The target is a putative TetR family transcriptional regulator from Gordonia.

Target sequence: METSAEPDKLRSRFLDAGMTVLARDGYSGFKQAAVCAEAGVTTGAFYHSFRNWKAFESELIGHWRVEATDRLVESARNVADPHERIRALISIALGLPHATERAIRTWAANDPEVHAALADVENARRSAIAEMGVELFGEATADRLASTAMLLLTGFENSTQPSLDDFKWAMDTFTAAALTMTGADQTSE

Starting minibinder sequence: MSPQEEIDFLRFLAGLGRARTKYFERWLAYIARTGKATGAEERYSRRQLRDAKRVYREARRRLA

Folding the sequences together gives this model.
């Protein structure tokens, strides 16, 4: 039984394939032929799901934008303990599709729609991180720390020699220093 | 490095070591209470705690 008989599953296969091609081949390899090959389907099957390549691009970026922001927001709303909330944020940051996001940053330099989507994701992430830090750090400090966390993520994702261990170390060390310097390390009991 | 610059740097290292020690002690206590971490994450955290304590002790020794 072919997956083309289930349109939602086929569209999801193409979106997943697009994310994979971006991660594997970067923006320069992000082309319809590569996406179809990754999905294991023909060019004709592509046009059953999408009117054209631009429509696929827009839907893929929209899909990424929602995924990139919804996960963070859900994490913030479901964790009452502020220290556990920080660990959840670090875990989310470590699990992001970093190679795909690096490719999206290159794509954004060449496409104003993608640039706007990337800016929206960056702003939403910063705002969520700042909100989650207010209880421990207060508004002004939480805002600065959120901006710093975003710089660490962006620097890691754009590194020519990315190291997940170094990123985790940086996030942990930055957080530890912030908690001690603000006295927030005294709120646990 | 001037003597004052060396003192300032050692105070920074001691502060960093202390901050990381408290951070990983809290996280390890959380893991022990809840079980919400992989074995690899626990081993990483214990290594970081040992390293943080070493940095703190060495910085304090050189400040004496």
């Amino acid at each position: 039984m072919e997956t083309s008989a289930e349109p939602d599953k086929l569209r999801s296969r193409f979106l997943d394939a697009g994310m994979t091609v971006l991660a594997r081949d970067g923006y320069s390899g992000f082309k319809q032929a590569a996406v179809c090959a990754e999905a294991g389907v023909t060019t004709g099957a592509f046009y059953h799901s999408f009117r054209n390549w631009k429509a696929f691009e827009s839907e893929l970026i929209g899909h990424w934008r929602v995924e990139a922001t919804d996960r963070l927001v859900e994490s913030a709303r479901n964790v009452a303990d502020p220290h556990e909330r920080i660990r959840a944020l670090i875990s989310i940051a470590l699990g992001l599709p970093h190679a795909t996001e690096r490719a999206i940053r290159t794509w954004a330099a060449n496409d104003p729609e993608v640039h706007a989507a990337l800016a929206d994701v960056e702003n939403a992430r910063r705002s969520a991180i700042a909100e989650m830090g207010v209880e421990l750090f207060g508004e002004a400090t939480a805002d600065r720390l959120a901006s710093t966390a975003m710089l660490l993520l962006t620097g890691f994702e754009n590194s020519t020699q990315p190291s997940l261990d170094d990123f985790k170390w940086a996030m942990d060390t930055f957080t530890a220093a912030a908690l001690t310097m603000t006295g927030a390390d005294q709120t646990s009991e | 490095m001037s003597p004052q610059e060396e003192i300032d740097f050692l105070r920074f290292l001691a502060g960093l070591g202390r901050a990381r020690t408290k951070y990983f002690e809290r996280w390890l206590a959380y893991i022990a209470r809840t079980g919400k971490a992989t074995g690899a994450e626990e081993r990483y955290s214990r290594r970081q705690l040992r390293d943080a304590k070493r940095v703190y002790r060495e910085a304090r020794r050189r400040l004496a």

All structures here are predicted, and every change in binding is computed from them rather than measured.

## Design 1: A19W

The binder mutation A19W is predicted to be very harmful. In the starting design, A19 sits on the first helix with its methyl group against the target's A176 and T180. With tryptophan there, the binder can no longer be placed reliably on the target, probably because the helices meet too closely to admit a large ring.

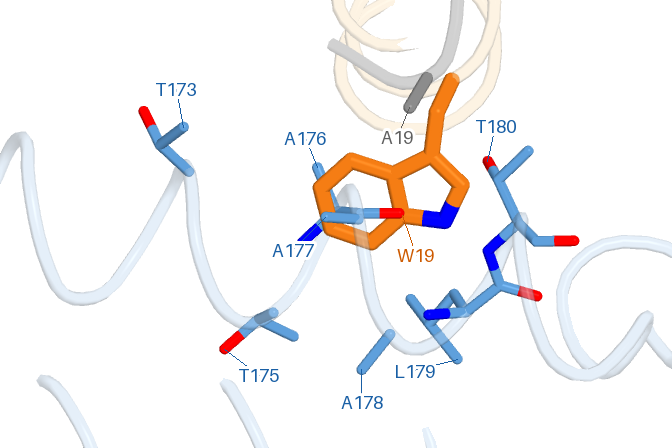
A19W overlaid on the starting pose near target A176 and T180, with the old side chain in gray, the new one in orange and target residues in blue. Only one of the repeated predictions is pictured each time, with dashes for its possible hydrogen bonds; the text follows the consensus of the predictions, so the two can differ.

## Design 2: Y30F

Y30F, farther along the first helix, is predicted to be harmless. The binder's tyrosine rests against target E84 and hydrogen bonds to it, while phenylalanine keeps the contact without the bond. The hydroxyl therefore seems to add little. The starting design remains the parent, the best design so far and the base for the next mutation.

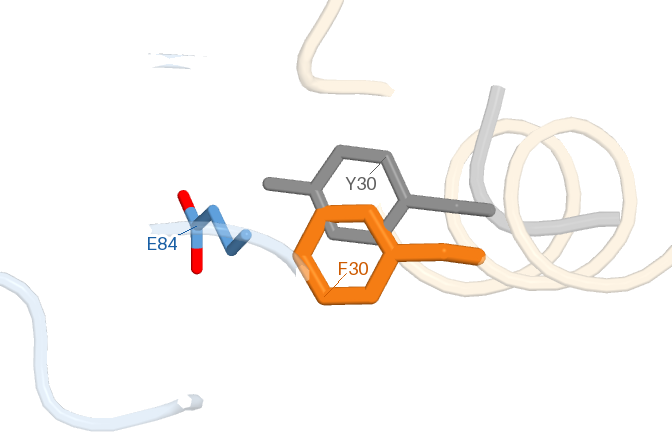
Y30F beside target E84.

## Design 3: Y30W

At the same position, Y30W is predicted to boost binding. Tryptophan also gives up the hydrogen bond in this structure, but its broader ring lies against both E84 and R87 of the target.

Nearby, binder W27 gains contact with target H83, while binder Y23 loses its hydrogen bond to target R87 and binder R26 stops leaning on target D185. The wider coverage plausibly outweighs those losses. This design becomes the parent.

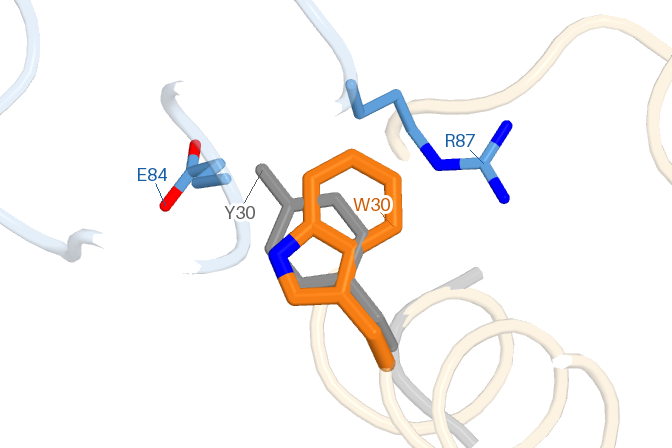
Y30W with target E84 and R87.

## Design 4: W30R

W30R is computed to be strongly unfavorable. The binder's new arginine forms a salt bridge with target E84 but loses the contact that tryptophan made with target R87. Pairing with one charge is evidently not enough here. A flat aromatic face can lie against both acidic and basic side chains, whereas arginine may be repelled by R87. The parent keeps W30.

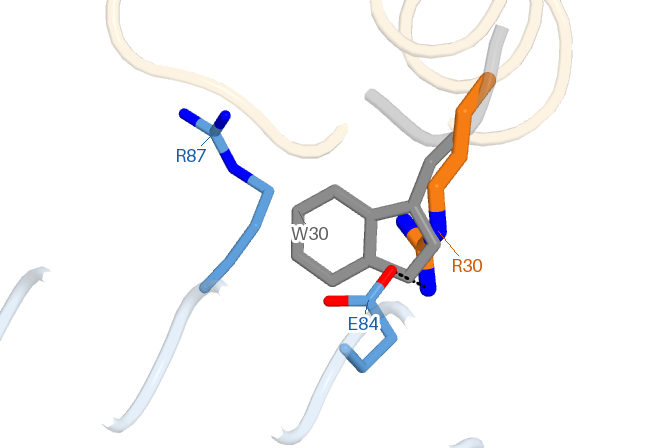
W30R with target E84 and R87.

## Design 5: R26S

R26S, on the binder's first helix, is predicted to diminish binding. Arginine stretches along target H83 and donates a hydrogen bond to the backbone of D185, in a target loop. Serine bonds to target Q186 instead, and binder W27 also loses touch with H83. Serine is probably too short to link the target's helix and loop, and R26 stays.

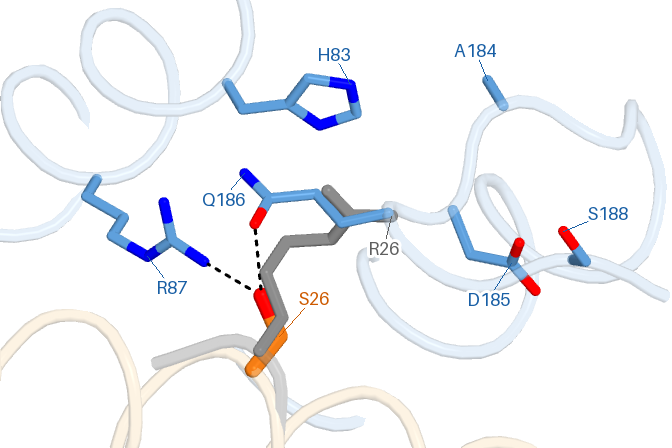
R26S among target H83, D185 and Q186.

## Design 6: A19T

A19T is predicted to be very harmful. The binder's threonine still meets target A176 but no longer T180. Elsewhere, binder L16 comes away from target T173, and the salt bridge between binder E41 and target R87 disappears.

Alongside the tryptophan result, this suggests a space so tight that even a small branched side chain disturbs the fit of the helices. The parent retains alanine.

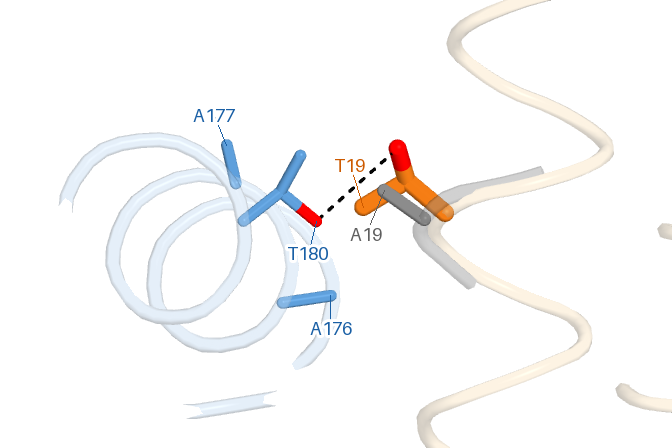
A19T facing target A176, A177 and T180.

## Design 7: G15F/K22R/R26D/W27E

Together, the first-helix mutations G15F/K22R/R26D/W27E are computed to be favorable. Where the binder's glycine made no lasting contact, F15 covers a largely nonpolar patch formed by target A177, T180 and M181. Binder R22 keeps the salt bridge that lysine made with target D185.

Binder E27 trades tryptophan's broad contact for a salt bridge with target R87, which binder E41 now relinquishes. Binder D26 loses arginine's hold on target H83 and the D185 backbone. The new nonpolar contact is an appealing explanation, but this comparison cannot assign credit to one mutation. All four pass into the new parent.

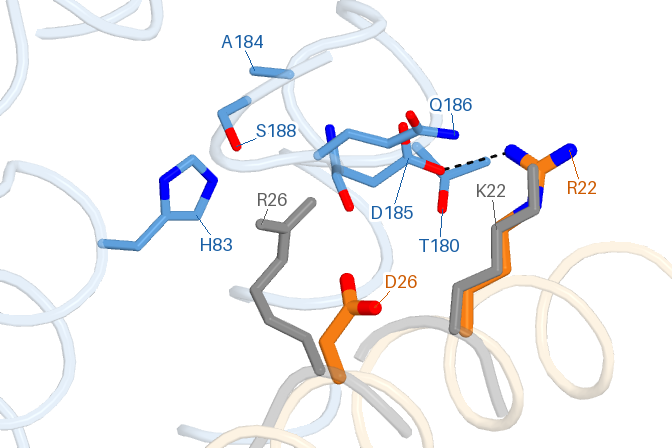
R26D and K22R near target H83, T180 and D185.

## Design 8: M1L/R22K/D26N/Q48N

The combination M1L/R22K/D26N/Q48N is computed to be neutral. Binder position 1 makes no lasting contact either way, and K22 still touches target D185, though without the salt bridge. Binder N26 and N48 only graze target R87 and W169, respectively, much as their predecessors did. Little changes at the interface, and the parent stands.

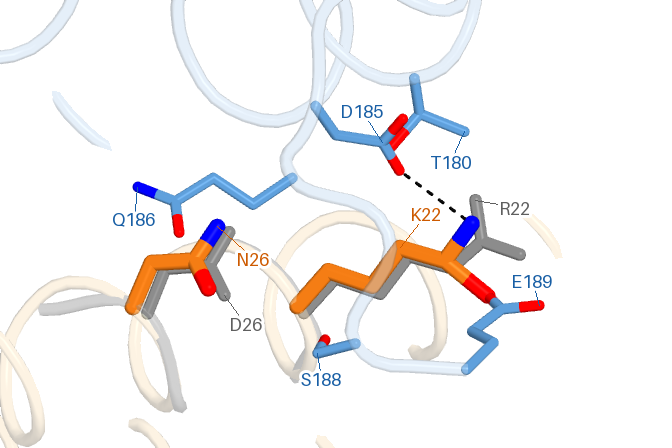
R22K and D26N near target T180, D185 and Q186.

## Design 9: R20P

R20P is predicted to diminish binding sharply. In the parent, R20 lies along target W169 and T173 and hydrogen bonds to the latter. The variant has no dependable bound structure. Proline cannot reproduce that reach, and it lacks the backbone NH that a helix uses for hydrogen bonding, so it may also distort the binder's first helix. The mutation is dropped.

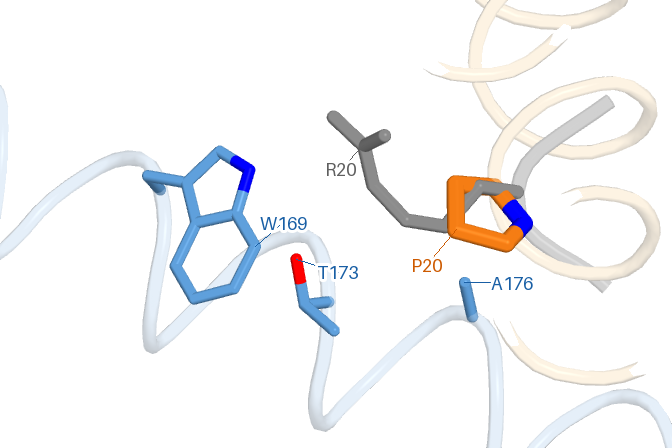
R20P opposite target W169, T173 and A176.

## Design 10: D26R

D26R, which returns arginine to this binder position, is predicted to be helpful. Aspartate only skimmed the target, while arginine again lies against target H83 and D185 and bonds to the D185 backbone. Its length and positive charge probably suit this acidic loop better.

The result suggests that design 7 advanced despite R26D, a reminder that a favorable group can hide a costly member. This design becomes the parent.

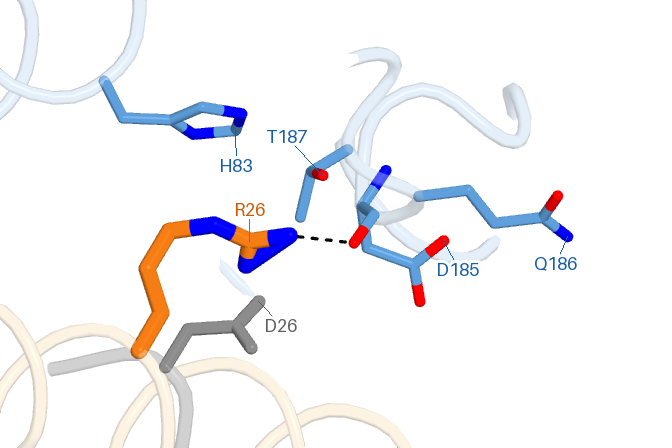
D26R with target H83, D185, Q186 and T187.

## Design 11: R22G/F24A/E27V/Y44E

R22G/F24A/E27V/Y44E is computed to be highly unfavorable. In the parent, R22 and E27 form salt bridges with target D185 and R87, and F24 touches target D172. From the binder's second helix, Y44 contacts target K168 and hydrogen bonds to D172.

No convincing complex emerges for the variant. Losing charge pairs and aromatic surface could explain this, as could placing a glutamate near target D172, but the effects cannot be separated. The parent is unchanged.

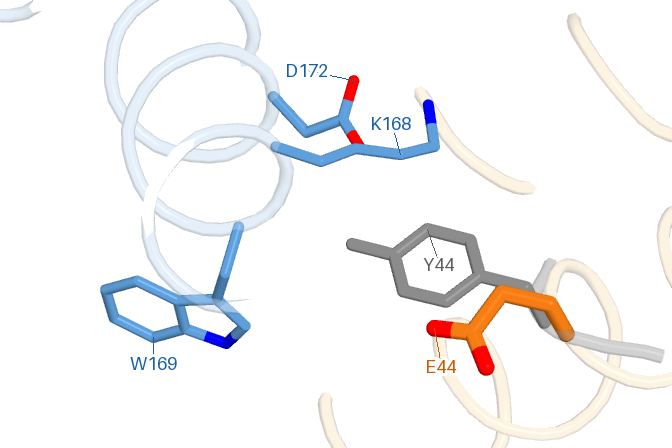
Y44E overlaid on the parent's pose near target K168, W169 and D172.

## Design 12: F15L

On its own, F15L is predicted to be harmful. The binder's leucine fails to hold the target patch of A177, T180 and M181. Binder A19 also loses target T180, and binder R26 lets go of target D185. Being hydrophobic is apparently insufficient: the ring's reach may be needed to seat this part of the helix. F15 stays.

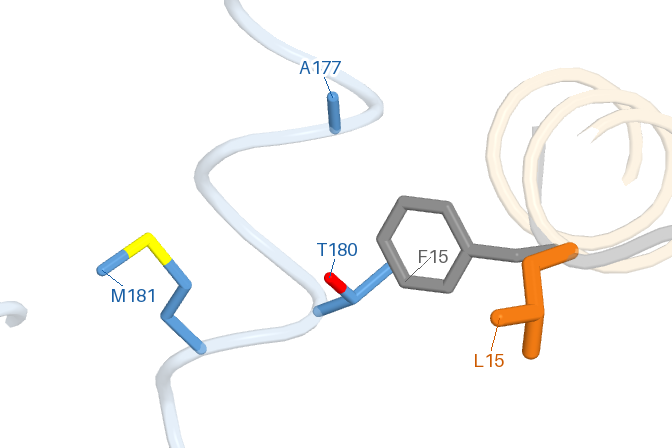
F15L beside target A177, T180 and M181.

## Design 13: R20M/R26D/W30H/E58R

R20M/R26D/W30H/E58R is predicted to diminish binding greatly. Binder M20 keeps contact with target W169 but loses T173, and D26 again forfeits target H83 and D185. Binder H30 touches target R87 and hydrogen bonds to E84, as W30 does in the current parent, but no longer lies against E84.

Binder R58 makes no lasting contact, while binder R33 ends up near target R87, a like charge. Only the swap at position 26 has been compared alone, and it likely explains part of the loss. None of these mutations is kept.

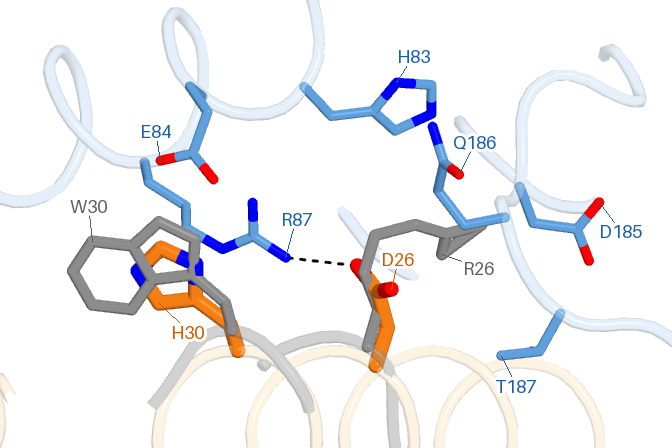
R26D and W30H near target H83, E84, R87 and D185.

## Design 14: F15N/A19Q/R20F/Y44K

The set F15N/A19Q/R20F/Y44K is computed to be strongly unfavorable. The binder's placement becomes uncertain, so any explanation rests on the parent's contacts. Binder N15 would offer a polar group to a nonpolar patch, Q19 would crowd target A176 and T180, and F20 could not hydrogen bond to target T173. Binder K44 would put a positive charge beside target K168. Any of these could contribute, and the parent is retained.

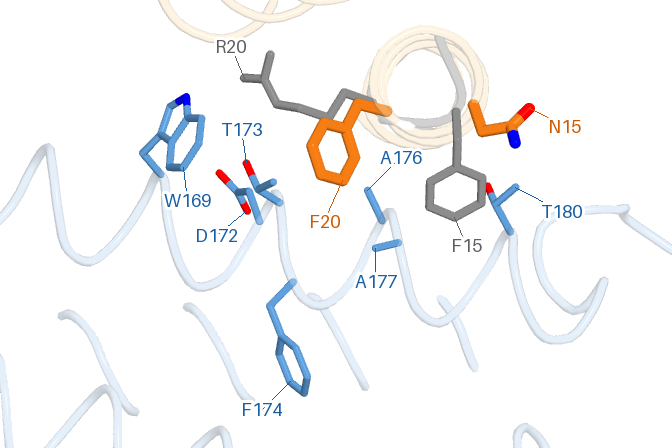
R20F and F15N overlaid on the parent's pose near target W169, T173, A177 and T180.

## Design 15: Q48M

Q48M, on the binder's second helix, is predicted to be harmless. Glutamine and methionine both just brush target W169. Binder Y44 loses its hydrogen bond to target D172 at no evident cost, which suggests that this bond is dispensable. With nothing gained, the parent keeps Q48.

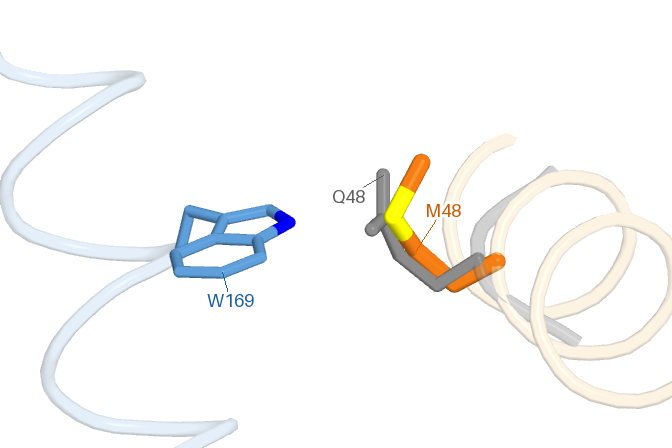
Q48M next to target W169.

## Design 16: A19T/R26Q/Y44H/Q48Y

A19T/R26Q/Y44H/Q48Y is predicted to be very harmful. There is no trustworthy complex from which to read new contacts. A19T, facing target A176 and T180, was already very costly alone, and R26Q removes the arginine that spans target H83 and D185. The effects of the two second-helix mutations are unresolved, and the design is set aside.

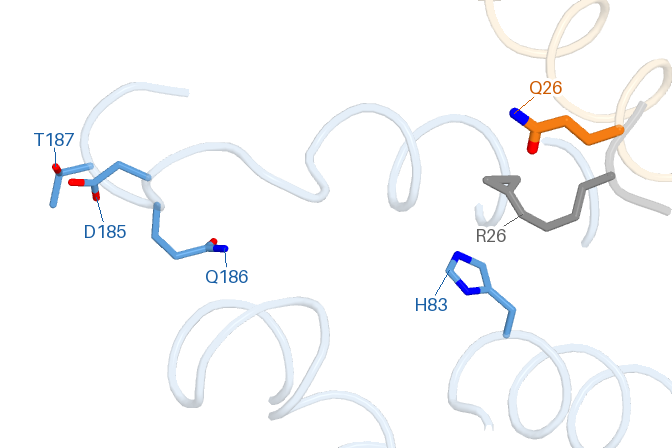
R26Q near target H83, D185 and Q186.

## Design 17: Y23N/F24Y/R26T/W30Q

Combining Y23N/F24Y/R26T/W30Q is computed to be highly unfavorable. The parent's Y23 nestles against target D172, T175, A176 and L179 and hydrogen bonds to D172, which binder F24 also touches.

The variant's binding geometry is unclear, but asparagine seems too small to cover the tyrosine's site. The design also removes the binder's R26 and W30, both favored in single comparisons, so Y23N cannot be blamed alone. The parent carries on.

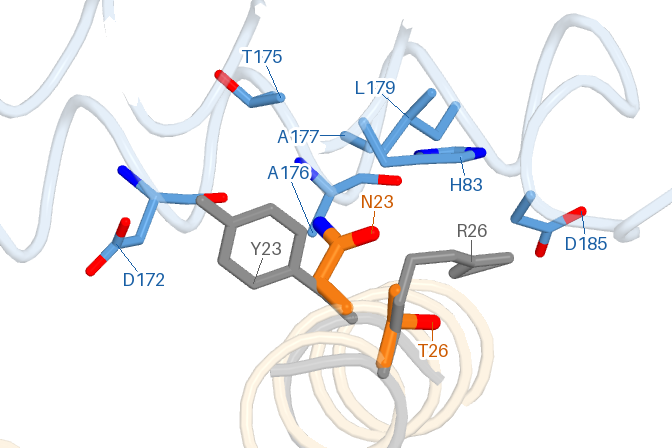
Y23N and R26T overlaid on the parent's pose near target H83, D172, L179 and D185.

## Design 18: F15P/R22K/F24M/R26V

F15P/R22K/F24M/R26V is predicted to diminish binding severely. No reliable bound arrangement is found. Proline removes the binder's ring from target A177, T180 and M181 and may bend the helix, while valine lacks arginine's reach toward target H83 and D185. R22K was tolerated in design 8, and F24M has no separate test. The parent stays as it is.

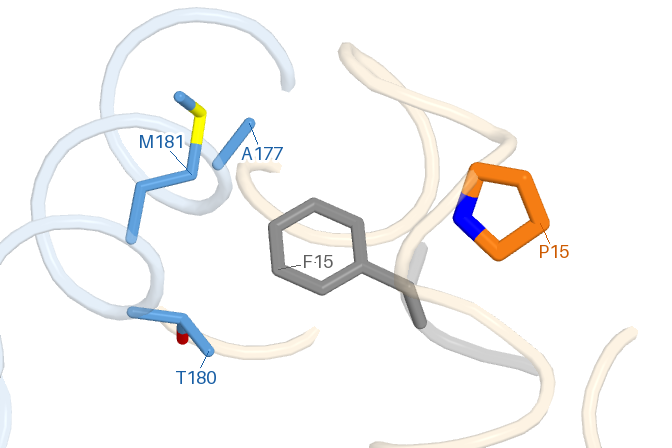
F15P overlaid on the parent's pose beside target A177, T180 and M181.

## What the predictions favor

The best design overall is design 10, which carries G15F/K22R/W27E/Y30W relative to the start and is predicted to bind far better.

Final sequence: MSPQEEIDFLRFLAFLGRARTRYFERELAWIARTGKATGAEERYSRRQLRDAKRVYREARRRLA

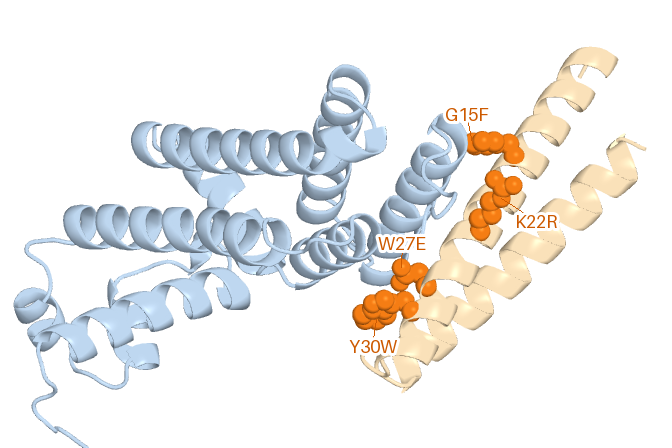
The final complex, with the target in pale blue, the binder in pale orange and side chains that differ from the start as orange spheres.

The predictions favor a binder whose first helix lies close against the target, with a small residue at the tightest point and large ones on either side. That means alanine at binder position 19, phenylalanine at 15 for the target's A177, T180 and M181, and tryptophan at 30 across target E84 and R87. Arginine is preferred at binder position 26, where it links target H83 to the D185 backbone.

The modelled interface also uses the binder's long R20, aromatic Y23, F24 and Y44, and salt bridges from R22 and E27, although their individual contributions are less certain. Binder position 48, at the edge, appears tolerant.

The predictions argue against bulk or branching at binder position 19, smaller side chains at 15 and 26, arginine at 30, and proline within the helix that carries the interface.